Biochemist: The target is a domain of human CEMIP (UniProt Q8WUJ3): NDFAYIEVDGKKYPSSEDGIQVVVIDGNQGRVVSHTSFRNSILQGIPWQLFNYVATIPDNSIVLMASKGRYVSRGPWTRVLEKLGADRGLKLKEQMAFVGFKGSFRPIWVTLDTEDHKAKIFQVVPIPVVKKKKL

The starting nanobody, numbered sequentially along its chain, is: QVQLVESGGGLVQPGGSLRLSCAASGFTFSDHDMIWVRQAPGKGPEWIAYIWDSGDTMRDDSTKGRFTISRDNAKNTLYLQMTSLKPEDTALYYCARAFSEKSYHDVRGPGTQVTVSS

Here is the predicted structure of the unmutated complex.
């Protein structure tokens, strides 16, 4: 249940609540600028907090997301993944890991892994500072 | 200047139908996702149906098959077609602008009351 974390350049960002955790990385410098969690109660309803958070992410940002525990895998919040580069119409399983991008184009390294038991992405993103994500 | 105004609510008998409308102004309606939400007295808000700018839709499982969201971009209008209405559907129904890449400000209308009663 504490398997869910995001790691960037050796630093781990854990989550203590079931739901979705998000880490935002500045794509120009490769620095983590934000780490936020969205509990299931937010994801279940109208996820204004998540919508507003994503809307305020600057263009050219790398956005990492990972599920924790039994997260809400359906509902309006899931369209945020498409806005960050995930394929349209994806169905989420019991676990997910995602590397996305806020911007006007879709980089080839945008990746979603969704599985029933464990979802994991390890990736090096080509920017001045190398990015790694582990779950 | 951004405004959403709902209409079409009222008193209806169980099993009846209503079509709610939401007139939008002050923004480019076709560029935005839209959502219908209801709130019964003493309860928190409950999303009903979501429609993307692309026209894709998603509905809450609890109303599956009875409520249909649609949009008419030429008229800047969002719709909710409700059928087989039940007393538990009694609530204030309002539309809202959902996710927008261009803005993080919530925009919602004042709502229209739907009352399902004999």
């Amino acid at each position: 249940n504490d398997f869910a974390y995001i790691e960037v350049d050796g630093k781990k960002y854990p989550s203590s609540e079931d739901g979705i955790q998000v880490v935002v990385i500045d794509g120009n410098q490769g620095r983590v600028v934000s780490h936020t969690s969205f509990r299931n109660s937010i994801l279940q309803g109208i996820p204004w907090q998540l919508f507003n958070y994503v809307a305020t992410i600057p263009d050219n940002s790398i956005v990492l997301m990972a599920s924790k525990g039994r997260y809400v895998s359906r509902g309006p919040w899931t369209r945020v993944l498409e806005k960050l580069g995930a394929d349209r119409g994806l169905k989420l399983k019991e676990q997910m890991a995602f590397v996305g991008f806020k911007g006007s184009f879709r980089p080839i390294w945008v990746t979603l892994d969704t599985e029933d038991h464990k979802a994991k992405i390890f990736q090096v993103v080509p920017i001045p500072v190398v990015k790694k994500k582990k779950l | 200047q951004v405004q959403l105004v709902e209409s079409g609510g009222g008193l209806v008998q169980p099993g009846g139908s209503l079509r709610l409308s939401c007139a939008a102004s002050g923004f480019t309606f076709s560029d935005h996702d839209m959502i219908w939400v209801r709130q019964a007295p003493g309860k928190g808000p409950e999303w009903i149906a979501y429609i993307w700018d692309s026209g894709d839709t998603m509905r809450d499982d609890s109303t599956k098959g009875r409520f249909t969201i649609s949009r008419d971009n030429a008229k800047n209008t969002l719709y909710l077609q409700m059928t087989s209405l039940k007393p538990e559907d009694t609530a204030l129904y309002y539309c809202a602008r959902a996710f927008s890449e261009k803005s993080y400000h919530d925009v919602r209308g004042p709502g229209t009351q739907v009352t399902v009663s004999s």

Structural biologist: All the structures and binding effects here are computed, not measured.

Biochemist: The first step is W52H in CDR2. The binder's Trp52 lies against the target's Arg79 and Glu82, hydrogen-bonding to the latter. What happens to binding?

Structural biologist: It likely stays put, so the starting design remains the running best. His52 loses Glu82 but hydrogen-bonds to Arg79, which may be an even trade.

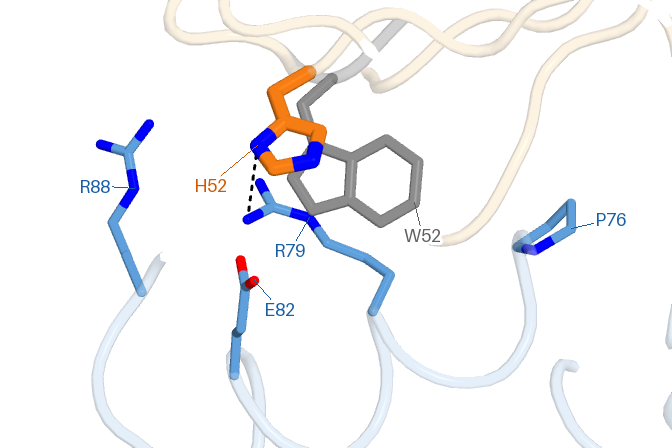
W52H near target Arg79 and Glu82, with the old side chain gray, the new one orange and target residues blue. Each close-up shows one of several predicted models, with close polar atoms joined by dashes; the text follows the consensus of the predictions, so the two can differ.

Biochemist: In CDR1, Ile35 touches the target's Ile46 and Pro76. Does I35Q make a better or a worse binder?

Structural biologist: A worse one, by prediction. No reliable pose emerges, so I can only suggest that a polar amide suits those nonpolar neighbors poorly.

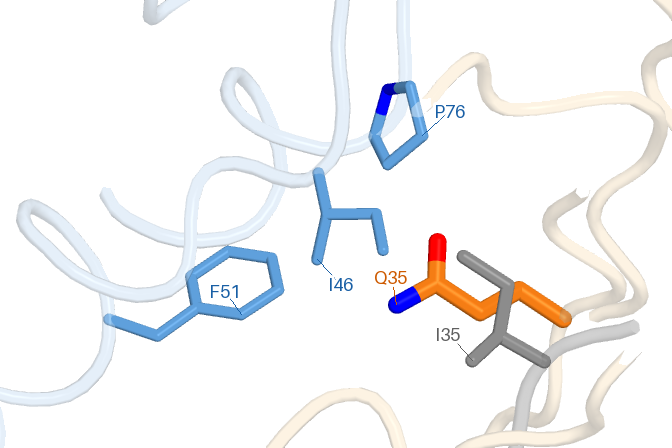
I35Q with target Ile46, Phe51 and Pro76.

Biochemist: W52Y again replaces the tryptophan beside target Arg79 and Glu82. Is it predicted to improve on the running best?

Structural biologist: Yes, and it carries forward. Tyr52 keeps both contacts and the hydrogen bond to Glu82, and also reaches target Arg88. Arginine's flat end sits well against aromatic rings, so that added contact plausibly helps.

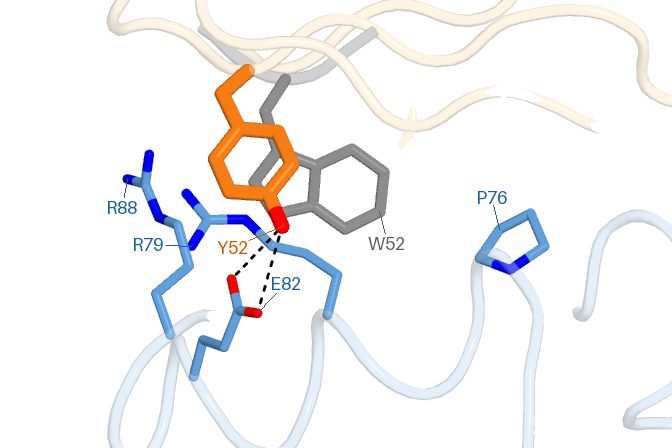
W52Y with target Arg79, Glu82 and Arg88.

Biochemist: Ala98 in CDR3 rests on the target's Phe51. What does A98H do to binding?

Structural biologist: It likely drops sharply. The complex cannot be modelled with confidence, but a ring may simply not fit where a methyl group does.

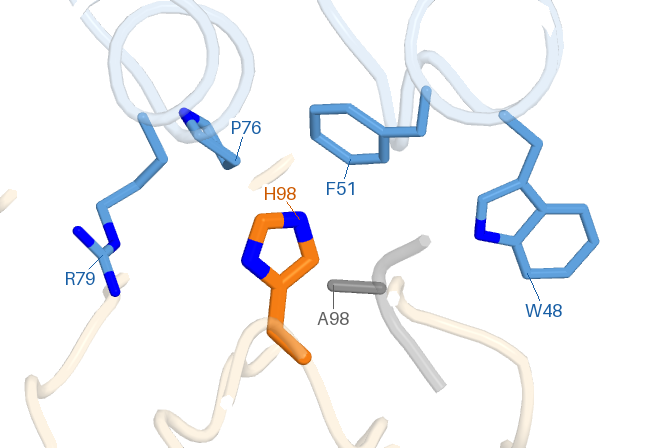
A98H with target Trp48, Phe51, Pro76 and Arg79.

Biochemist: A98I puts a larger nonpolar group at that same contact with Phe51. Better binder or worse?

Structural biologist: Predicted to be worse. Ile98 touches both Trp48 and Phe51 on the target, and hydrogen bonds appear elsewhere, but the binder's Phe99 loses target Val54. The bulk may nudge the loop out of its best fit.

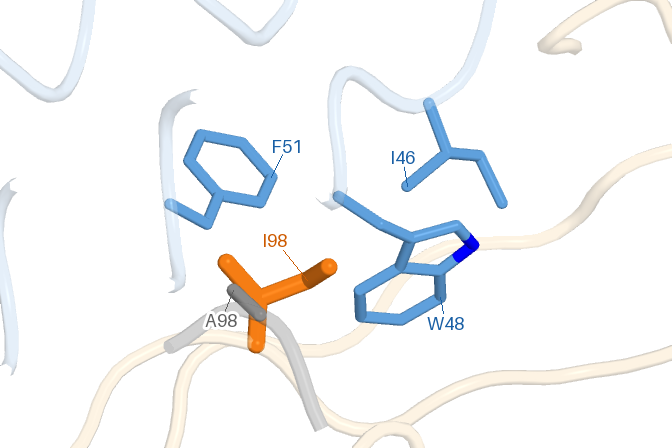
A98I with target Ile46, Trp48 and Phe51.

Biochemist: A98G removes the methyl group facing Phe51. Should we expect an improvement?

Structural biologist: Yes, it is a predicted improvement and becomes the running best. Gly98 only grazes Phe51, while the binder's Phe99 gains target Ala55 and its Tyr104 makes a backbone hydrogen bond with target Asn52. Glycine's small size or flexibility probably lets CDR3 settle against this helix.

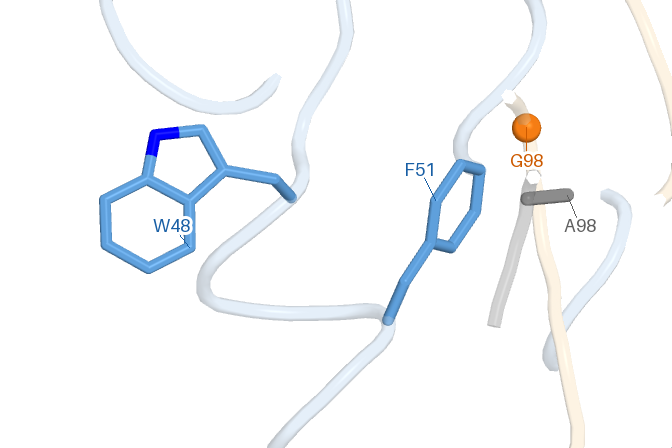
A98G with target Trp48 and Phe51.

Biochemist: Tyr50 in CDR2 leans on the target's Pro76 and Arg79. How does binding respond to Y50I?

Structural biologist: It likely falls a long way. Ile50 keeps Pro76 but loses Arg79, and several contacts shift elsewhere. The shorter, branched side chain apparently cannot span both residues as the ring does.

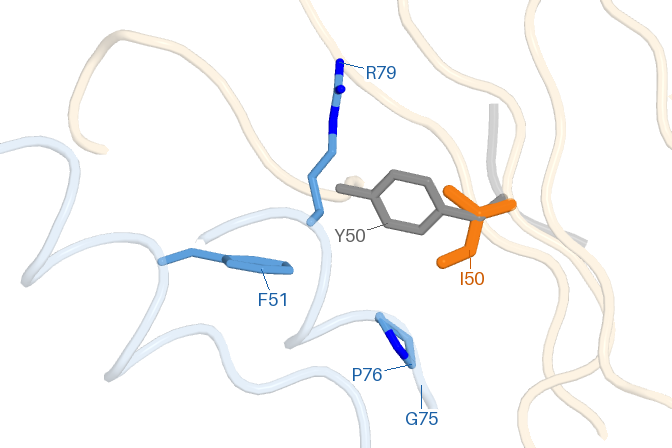
Y50I with target Phe51, Gly75, Pro76 and Arg79.

Biochemist: Phe99 in CDR3 nestles among the target's Phe51, Val54, Ala55, Arg79, Val80 and Lys83. Is the binder better or worse with F99V?

Structural biologist: Worse, as computed. Val99 retains Phe51, Arg79 and Lys83 but loses Val54, Ala55 and Val80. It seems too short to fill the nonpolar space between the two helices.

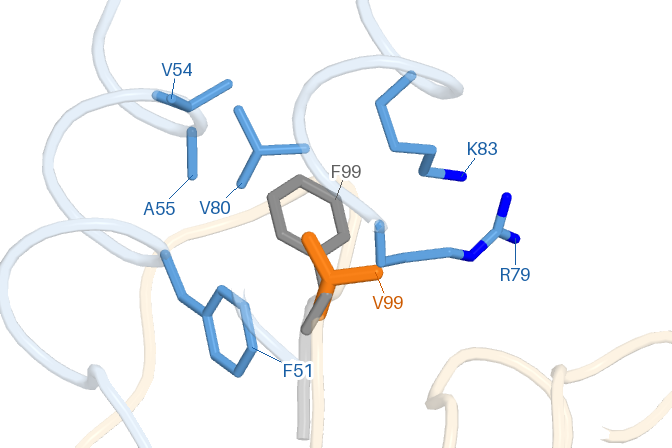
F99V with target Phe51, Val54, Ala55 and Val80.

Biochemist: G98N adds an amide where glycine just brushes target Phe51. Is that predicted to beat the running best?

Structural biologist: No, it is a large predicted setback, with no trustworthy pose to inspect. Crowding is a reasonable guess, since every side chain tried here fares worse than glycine.

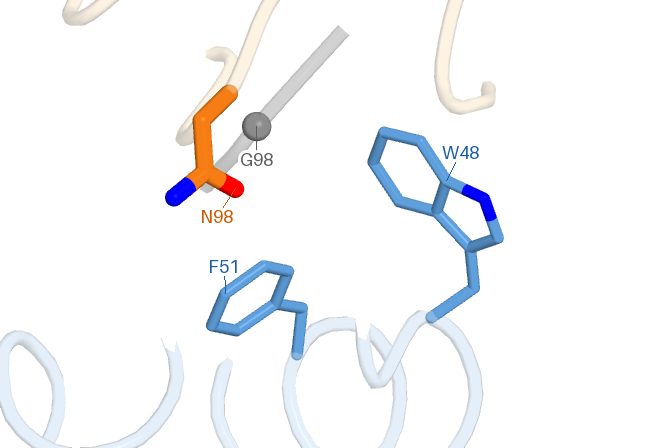
G98N with target Trp48 and Phe51.

Biochemist: The binder's Tyr52 contacts target Arg79, Glu82 and Arg88. What happens to binding with Y52N?

Structural biologist: It likely goes down. Asn52 touches only Arg79, giving up Arg88 and the hydrogen bond to Glu82. A polar group alone seems insufficient without the ring's surface and reach.

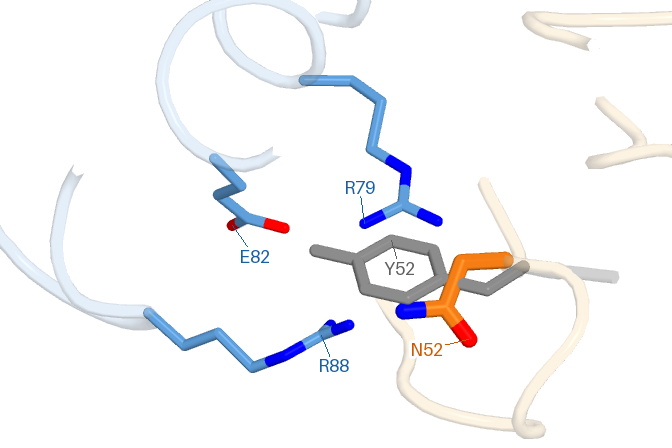
Y52N with target Arg79, Glu82 and Arg88.

Biochemist: F99W enlarges the ring sitting between the target helices that carry Phe51 and Val80. Does that give a better or a worse binder?

Structural biologist: A slightly better one in the prediction, so it becomes the running best. Trp99 touches the same residues as phenylalanine and may fill the space more fully. Some salt bridges disappear elsewhere, though, so the contacts do not clearly explain the gain.

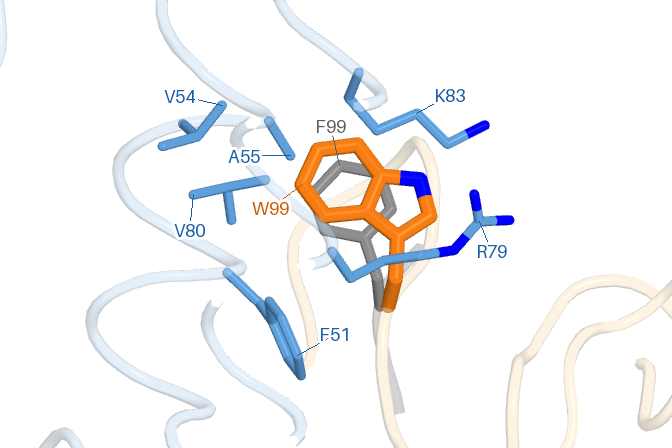
F99W with target Phe51, Val54, Ala55, Arg79, Val80 and Lys83.

Biochemist: Asp33 in CDR1 forms a salt bridge with the target's Arg79. Is D33Q expected to be an improvement?

Structural biologist: No, it is predicted to be far worse. The binder's placement becomes uncertain, but neutral glutamine cannot form that salt bridge, which suggests the charge matters.

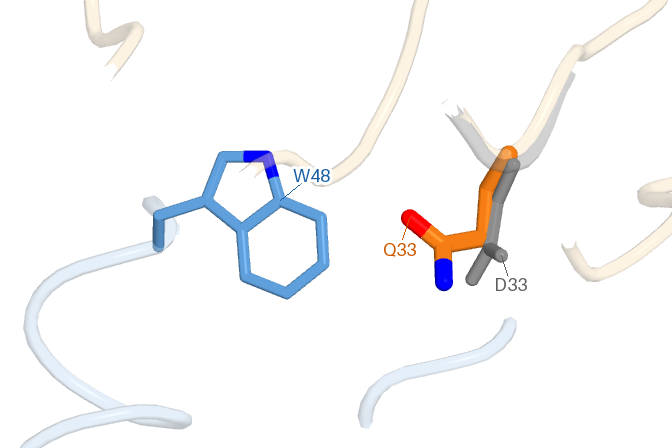
D33Q with target Trp48, the old binder laid onto the new pose.

Biochemist: Met58 in CDR2 only skims the target's Gly75, Pro76 and Thr78. Where does binding go with M58N?

Structural biologist: Likely down. Asn58 makes no lasting contact with the target, although other binder residues gain some. Even light coverage by a long, nonpolar side chain may be useful here.

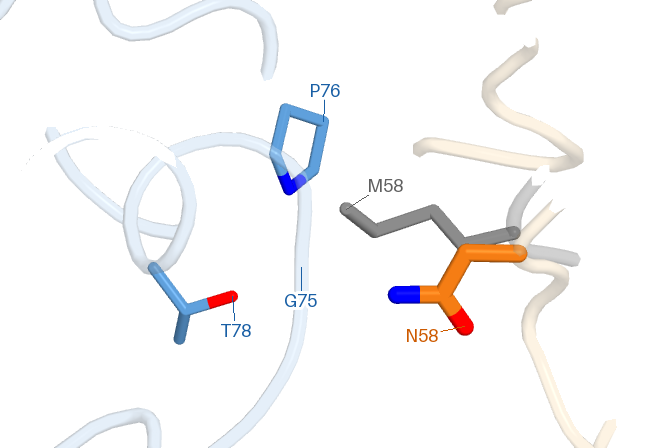
M58N with target Gly75, Pro76 and Thr78.

Biochemist: Asp106 in CDR3 lies against the target's Trp48 and hydrogen-bonds to it. Does D106I leave the binder better or worse?

Structural biologist: Worse, according to the prediction. Ile106 still touches Trp48 but cannot hydrogen-bond through its side chain, and the binder's Tyr104 loses its backbone bond with target Asn52. Those polar links probably help position the loop.

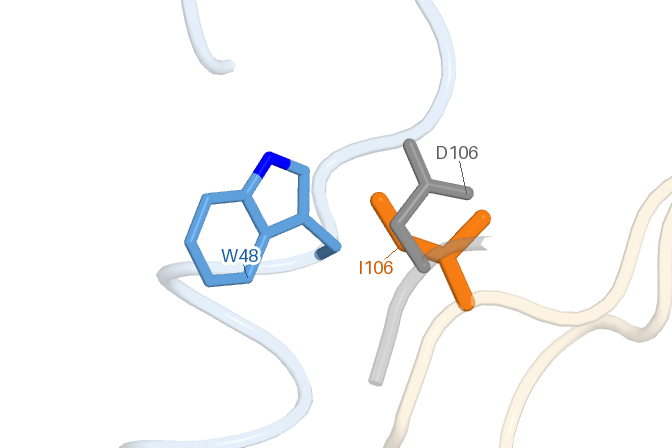
D106I with target Trp48.

Biochemist: Which design comes out best overall?

Structural biologist: The one with the mutations W52Y, A98G and F99W. It is predicted to bind far better than the start, with moderate confidence in the modelled interface. Its sequence is: QVQLVESGGGLVQPGGSLRLSCAASGFTFSDHDMIWVRQAPGKGPEWIAYIYDSGDTMRDDSTKGRFTISRDNAKNTLYLQMTSLKPEDTALYYCARGWSEKSYHDVRGPGTQVTVSS

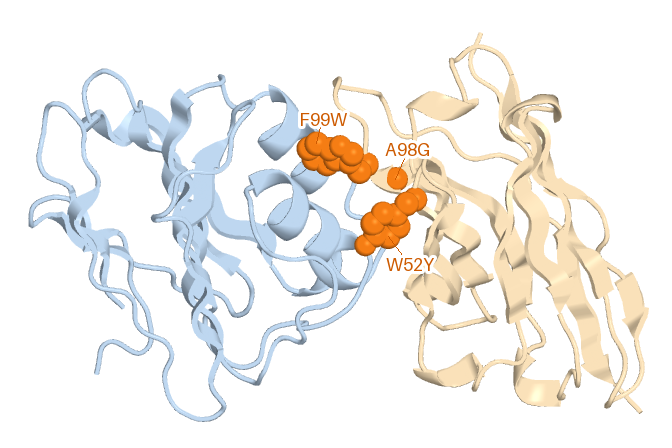
The whole final complex, with the target pale blue, the binder pale orange and the side chains that differ from the start as orange spheres.

Biochemist: So what does this target want from a binder?

Structural biologist: The predictions favor a large aromatic at binder position 99, filling the space lined by target Phe51, Val54, Ala55 and Val80, with tryptophan slightly ahead of phenylalanine. Beside it they favor glycine at 98. In CDR2 they favor Tyr50 across target Pro76 and Arg79, and Tyr52 reaching Arg79, Glu82 and Arg88.

Around those rings, they favor the binder's Asp33 paired with target Arg79, its Asp106 hydrogen-bonded to target Trp48, and its nonpolar Ile35 and Met58 near target Pro76. The binder's Asp56, Asp61 and Glu101 also form modelled salt bridges with target Arg88, Arg74 and Lys83 respectively, though no step tests them.

The predictions argue against bulk at 98, smaller nonaromatic residues at 50, 52 or 99, amides at 35 or 58, and giving up the aspartates at 33 or 106.